# Pairing a minibinder with an acyl-CoA thioesterase

How can a small protein satisfy backbone hydrogen bonds, greasy side chains and charges all at one site? The target, an acyl-CoA thioesterase from Alphaproteobacteria, presents a strand beside a largely hydrophobic helical surface, with charged groups nearby. The 93-residue binder pairs its first strand with the target's strand and lays its second against the helical surface. All structures and binding outcomes here are computed, and none is measured.

Target sequence: MPADANPAGDIFGGWLMAHMDMAAGIVAARHCKGRAATVAVEAMKFLQPVRVGDEVSVYADLVQTGRTSMTIDVEAWRRDRTGDERSRVTQARFIFVALDAERRSRVIPRSESEDASNQSQ

Starting binder: MKRIEIKAFALRGSELFDSEEERKEYLSLSKEERRKKFADIRIKILKSRGIELTEEDAEEVLKNSKELVDKITDEELKDGEFLVYVVREVDEQ

Predicted complex (target, then binder):
Amino acid sequence: MPADANPAGDIFGGWLMAHMDMAAGIVAARHCKGRAATVAVEAMKFLQPVRVGDEVSVYADLVQTGRTSMTIDVEAWRRDRTGDERSRVTQARFIFVALDAERRSRVIPRSESEDASNQSQ
Amino acid sequence: MKRIEIKAFALRGSELFDSEEERKEYLSLSKEERRKKFADIRIKILKSRGIELTEEDAEEVLKNSKELVDKITDEELKDGEFLVYVVREVDEQ
């Protein structure tokens, strides 16, 4: 990723966005038990810059599952290496679609725990 | 509930190496050799920044280092900007 691509003027915007997408992609792939692809990034906000020396924490959380799609909220936080306070750097909502082997959308399987309660055999 | 966390440190490409000689040595390696070495470089940095890595953390760094080597250019290693990071699954807090 080019390090200079950064719509909010911070030094690490392009790298940060790539890591947010990666975190969301891991969540999506695990949830749908297979391949998934980013189809949209919504509500992207660059709230504060990341500077050399910062500790950055990225968190990705599944917030909605559709028939073939997954909505994942991602937020990034920074902490100065000498400080105790964290502040939000970026947040965005990622939309992923589950894919089959031929890269067509596929229905997301239900959780095994949710289905297990219905088995009487 | 488990969630994905990426813990990362922002640094310049020149900070990936302890010396110019180490950087030149790394740049002389083949891609396959770099895949083995880059994980070690990242783990060293993470540990020096106070991250306690489990065996699972180290395995994940090894895995994604192989992908990163294919994407990172030599120019970026000279003076680019990097997030040196570890990806892990954590319990929701």

Each design makes replacements in the working design, the best so far, and is compared with it. Numbered positions always belong to the binder.

## 1. Positions 6 and 8

How do I to A at position 6 and A to M at position 8, both in the first strand, affect recognition of the target?

Result: Predicted recognition suffers. The binder's I6 packs against target H19 and A23, and the two positions form backbone hydrogen bonds with target V58 and V56. The variant has no reliable binding pose, and this pair alone cannot tell us which replacement is responsible.

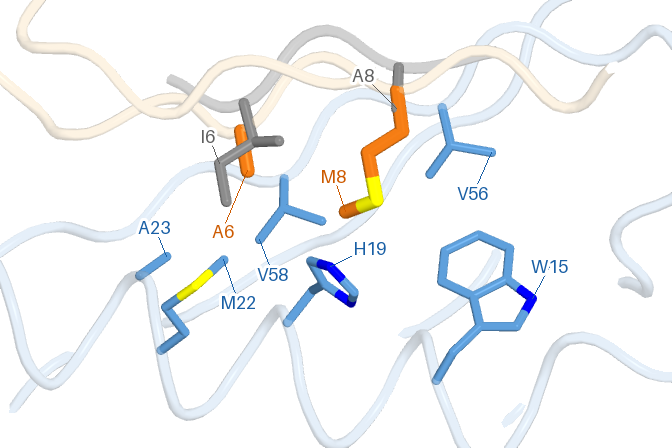
I to A at position 6 and A to M at position 8 near target H19, A23, V56 and V58, with old side chains gray, new ones orange and target residues blue. Throughout, dashed lines are the polar contacts of just the one model drawn; the description keeps to bonds found in a majority of the models.

## 2. Position 85

With Y to L at position 85, does the binder hold the target less or more avidly?

Result: Less avidly, by prediction. The second-strand tyrosine rests on target H19 and M22, whereas the leucine variant cannot be placed with confidence. Leucine is hydrophobic too, but may lack the reach and flat face of a ring.

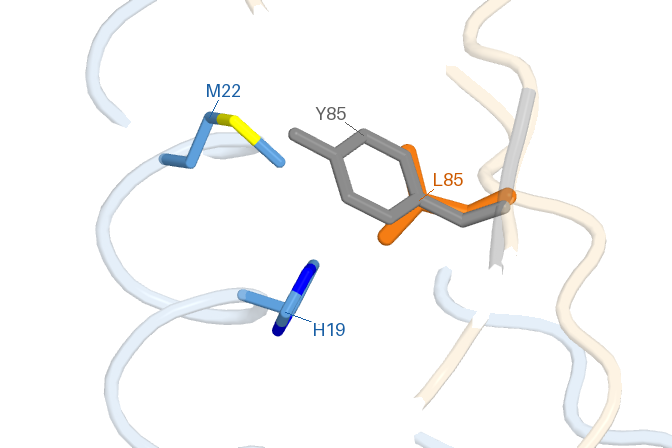
Y to L at position 85, with target H19 and M22.

## 3. Position 8

Does A to M at position 8, on its own, give better affinity?

Result: No, predicted affinity is about equal, and alanine stays. Methionine keeps the backbone bond to target V56 and adds packing on H19 and V56, without evident benefit. This points to the shortened side chain at position 6 as the likelier problem in design 1.

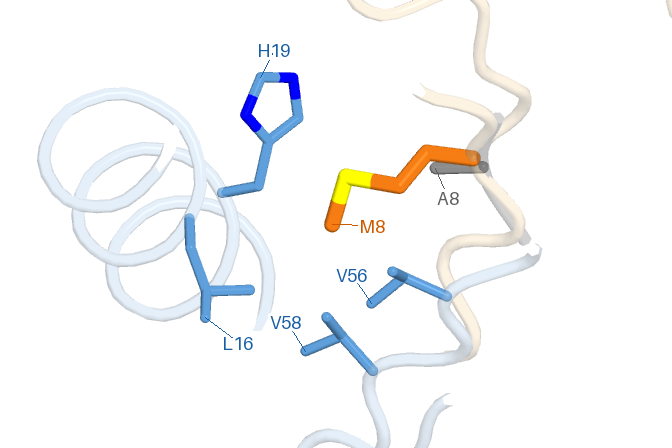
A to M at position 8, with target L16, H19, V56 and V58.

## 4. Positions 7 and 82

True or false: K to E at position 7 with F to G at position 82 favors binding?

Result: False; the pair is predicted to disfavor it strongly, and no dependable pose remains. The binder's K7 makes a salt bridge with target E55 and a hydrogen bond with S57, while its F82 packs on target W15. Glutamate may repel E55, and glycine removes a ring while loosening the second strand. Either could contribute.

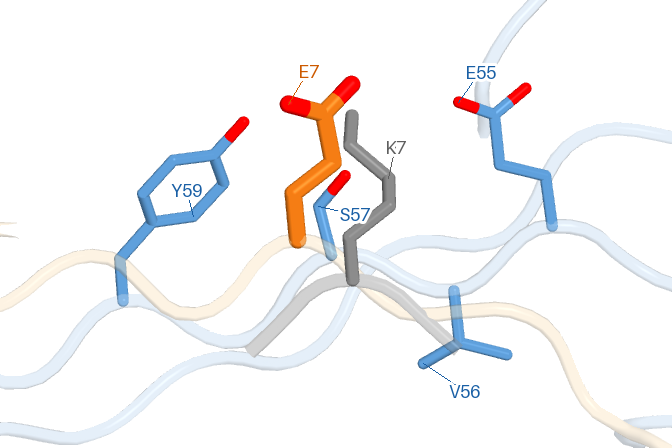
K to E at position 7, with target E55, S57 and Y59.

## 5. Positions 85 and 92

Do Y to F at position 85 and E to R at position 92 undermine what the working design does well?

Result: No, they are predicted to build on it, and both are carried forward. Phenylalanine retains the ring's contacts with target H19 and M22. In the loop at position 92, glutamate has no steady partner, but arginine forms a salt bridge with target D61. That pairing is a plausible gain, though neither replacement is tested alone.

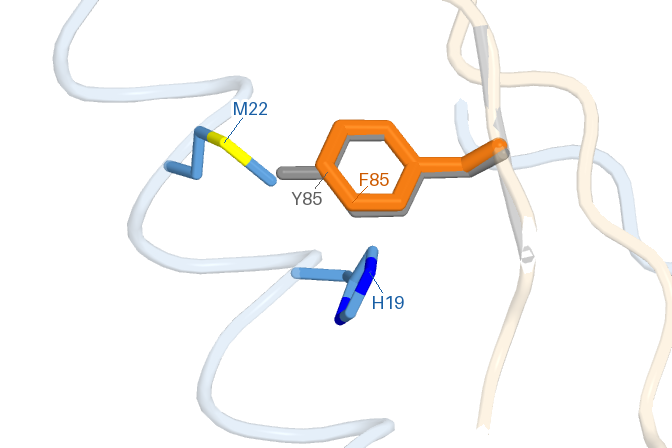
Y to F at position 85, with target H19 and M22.

## 6. Position 6

Can I to Y at position 6 be regarded as beneficial for engaging the target?

Result: No, it is predicted to be detrimental. Isoleucine now touches target H19, M22 and A23. Tyrosine gains a hydrogen bond to H19 and packing on V58, but loses A23. The large polar ring probably fits less well between helix and strand.

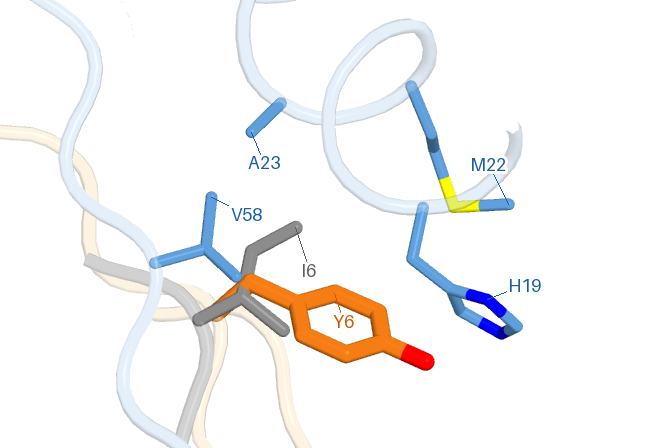
I to Y at position 6, with target H19, M22, A23 and V58.

## 7. Position 89

What does E to W at position 89 do to recognition?

Result: Predicted recognition improves, and tryptophan joins the working design. This second-strand position gives up a salt bridge with target R30 for packing on I26, V27 and R30. Meanwhile, the binder's I6 shifts contact from target M22 to V58. Covering hydrophobic surface, which can include arginine's carbon chain, seems worth more here than pairing charges.

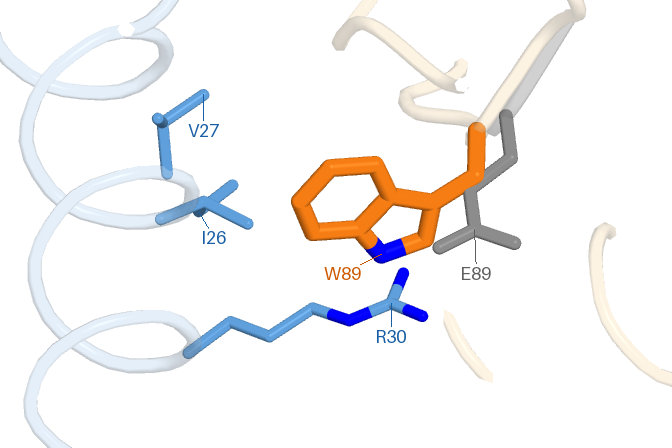
E to W at position 89, with target I26, V27 and R30.

## 8. Position 6

Does the variant with I to V at position 6 bind less or more avidly?

Result: It is expected to bind less avidly. Valine keeps the backbone bond and packing with target V58 and picks up M22, but loses H19 and A23. With alanine and tyrosine also in poorer designs, this space appears to suit isoleucine's particular size and shape.

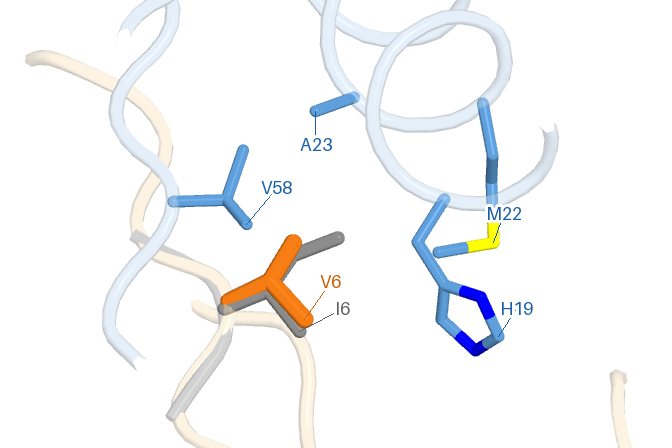
I to V at position 6, with target H19, M22, A23 and V58.

## 9. Positions 89 and 92

Do W to I at position 89 and R to S at position 92 give better affinity?

Result: No, predicted affinity is poorer. Isoleucine still reaches target R30 but leaves I26 and V27, while serine only grazes target D61, where arginine makes a salt bridge. Hydrophobic cover and a charge pair disappear together, so their costs cannot be separated.

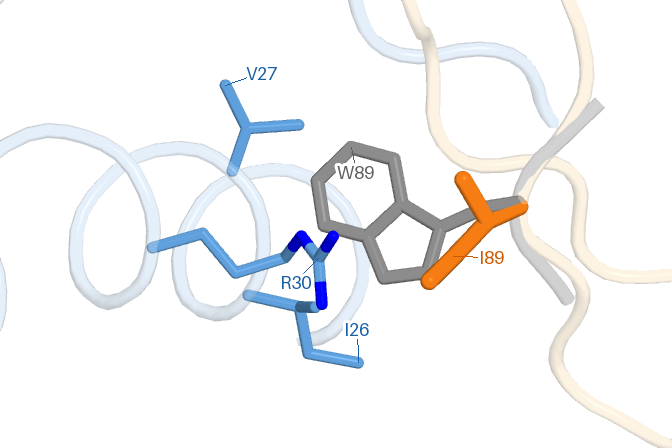
W to I at position 89, with target I26, V27 and R30.

## 10. Position 8

True or false: A to G at position 8 favors binding?

Result: True, in the prediction, and glycine is kept. The backbone bond to target V56 persists while the neighbors rearrange. Binder I6 trades target V58 for M22, binder A10 gains target W15, and binder L83 gains target V56. Binder K7 loses its salt bridge to target E55 and hydrogen bond to S57. Glycine usually destabilizes strands, but removing the methyl group may let these surfaces settle closer.

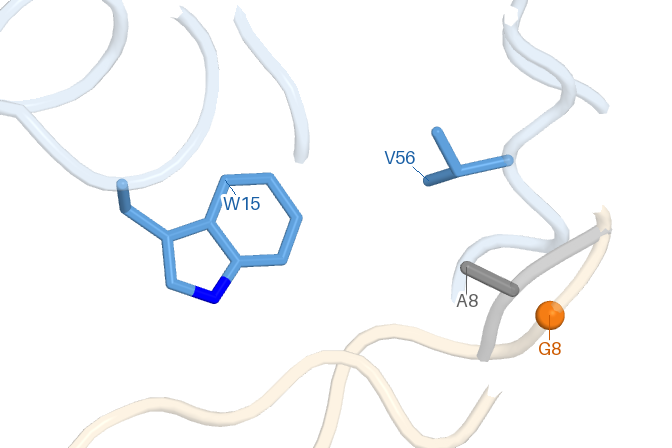
A to G at position 8, with target W15 and V56.

## 11. Position 4

Does I to V at position 4 undermine the working design?

Result: No, it is predicted to keep pace, and isoleucine stays. Both first-strand residues pack on target A23, I26 and V27 and bond through the backbone to A60. The trim that costs contacts at position 6 preserves them here.

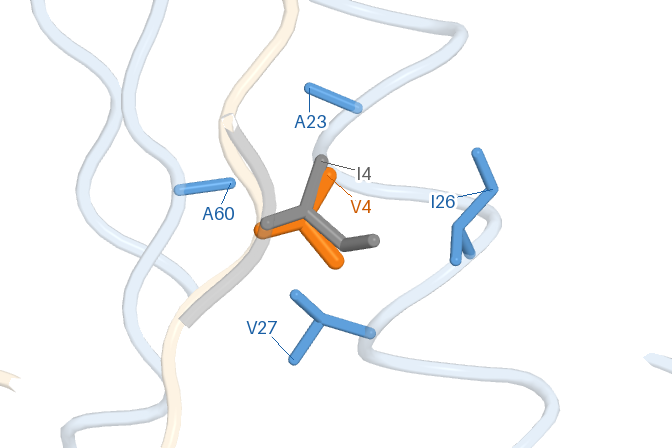
I to V at position 4, with target A23, I26, V27 and A60.

## 12. Position 81

Is E to Q at position 81 beneficial for engaging the target?

Result: No, it is predicted to be inconsequential and is not adopted. This second-strand glutamate now only brushes target W15 and V52, while glutamine packs on target I11. Neither the charge nor this peripheral contact seems to count for much.

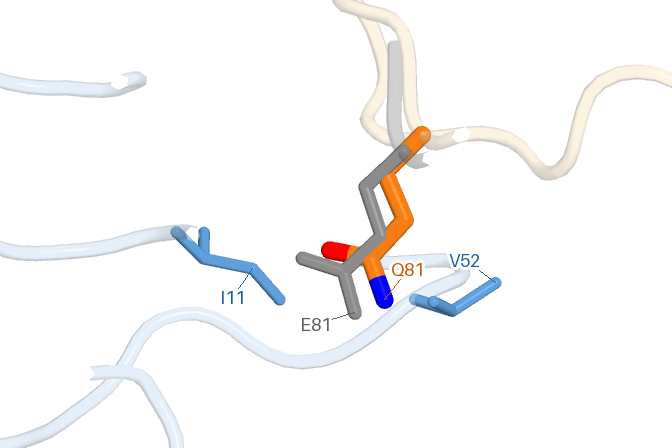
E to Q at position 81, with target I11 and V52.

## 13. Position 8

How does G to M at position 8 affect recognition?

Result: Predicted recognition suffers greatly. Methionine again packs on target H19 and V56, and binder K7 regains its polar bonds. However, binder I6 loses target M22, binder L83 loses target V56, and K7 no longer packs on target E55. Methionine matches alanine in design 3, on an earlier background, yet both trail glycine. Either side chain may obstruct the fit that glycine allows.

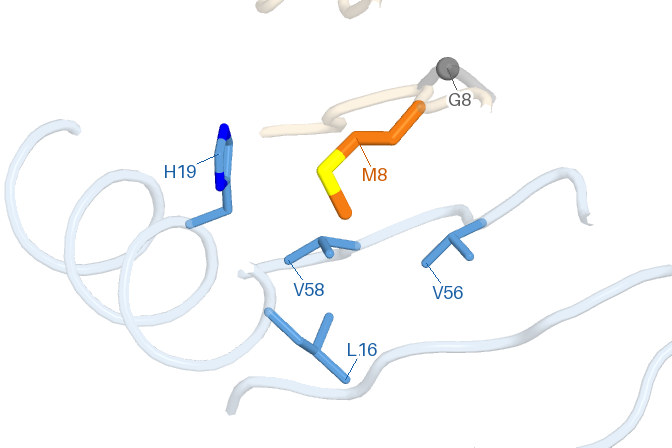
G to M at position 8, with target L16, H19, V56 and V58.

## 14. Position 3

With R to Q at position 3, is binding less or more avid?

Result: About equally avid, as modelled, so arginine stays. Glutamine preserves this first-strand position's packing on target Y59 and D61 but gives up the salt bridge to D61. That bridge may be dispensable because the binder's R92 also engages D61, and now packs against it.

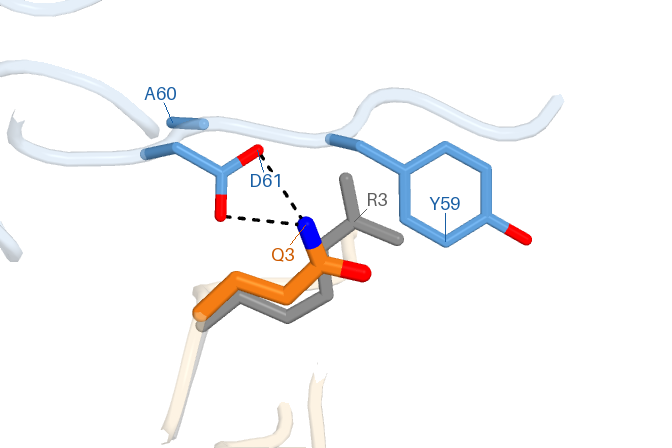
R to Q at position 3, with target Y59, A60 and D61.

## 15. Position 5

Does E to V at position 5 give better affinity?

Result: No, poorer affinity is predicted. Both first-strand residues pack on target Y59, but only glutamate can offer it a side-chain hydrogen bond. Binder W89 also loses target I26, although binder R92 gains packing on target D61. Valine's liking for strands apparently does not repay the losses.

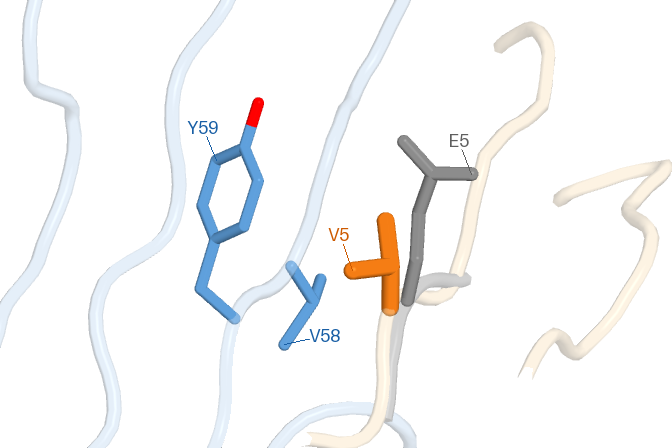
E to V at position 5, with target V58 and Y59.

## 16. Positions 10 and 83

True or false: A to P at position 10 with L to E at position 83 favors binding?

Result: False; binding is predicted to be strongly disfavored. Proline, which has no backbone NH, adds packing on target F12 and V56 but loses alanine's backbone bonds to G53 and D54. Glutamate hydrogen-bonds to target H19, yet gives up leucine's contact with V56 and places a charge beside W15. The binder's R12 also loses target V52. Broken strand pairing and a partly buried charge are both plausible causes.

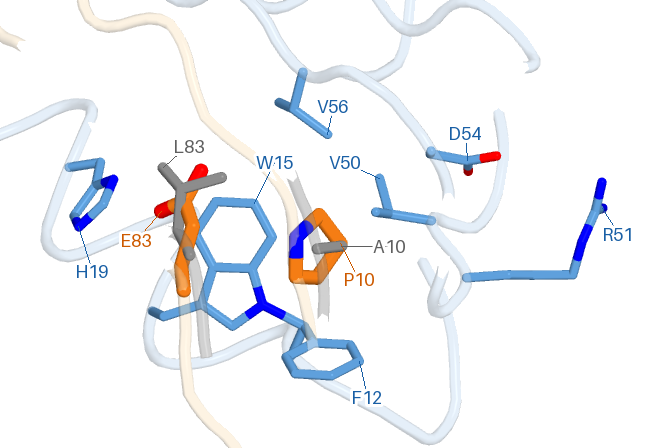
A to P at position 10 and L to E at position 83, with target W15, H19, D54 and V56.

## What the target asks of a binder

The best overall is design 10, which carries G8, F85, W89 and R92. Its modelled interface is confident, and it is predicted to bind far better than the starting binder.

Final binder: MKRIEIKGFALRGSELFDSEEERKEYLSLSKEERRKKFADIRIKILKSRGIELTEEDAEEVLKNSKELVDKITDEELKDGEFLVFVVRWVDRQ

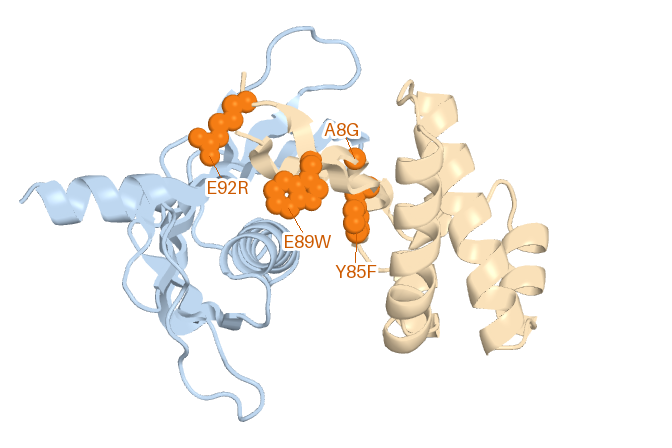
The whole final complex, with the target pale blue, the binder pale orange and side chains that differ from the start as orange spheres.

The predictions favor unbroken strand pairing, with positions 4, 6, 8 and 10 bonding through the backbone to target A60, V58, V56 and G53/D54. Position 4 accepts isoleucine or valine, position 6 prefers isoleucine, and position 8 does best with glycine.

Against the helical surface, they favor hydrophobic cover: leucine at position 83 on target W15 and H19, an aromatic ring at position 85 on H19 and M22, and tryptophan at position 89 over I26, V27 and R30. Among polar contacts, they support glutamate at position 5 beside target Y59 and, less certainly, arginine at position 92 beside D61. The charges at positions 3 and 81 appear optional.

The predictions argue against smaller or bulkier residues at position 6, methionine at 8, leucine at 85 and valine at 5. Glutamate at 7 or 83, glycine at 82 and proline at 10 also look best avoided, though each is seen only alongside another replacement.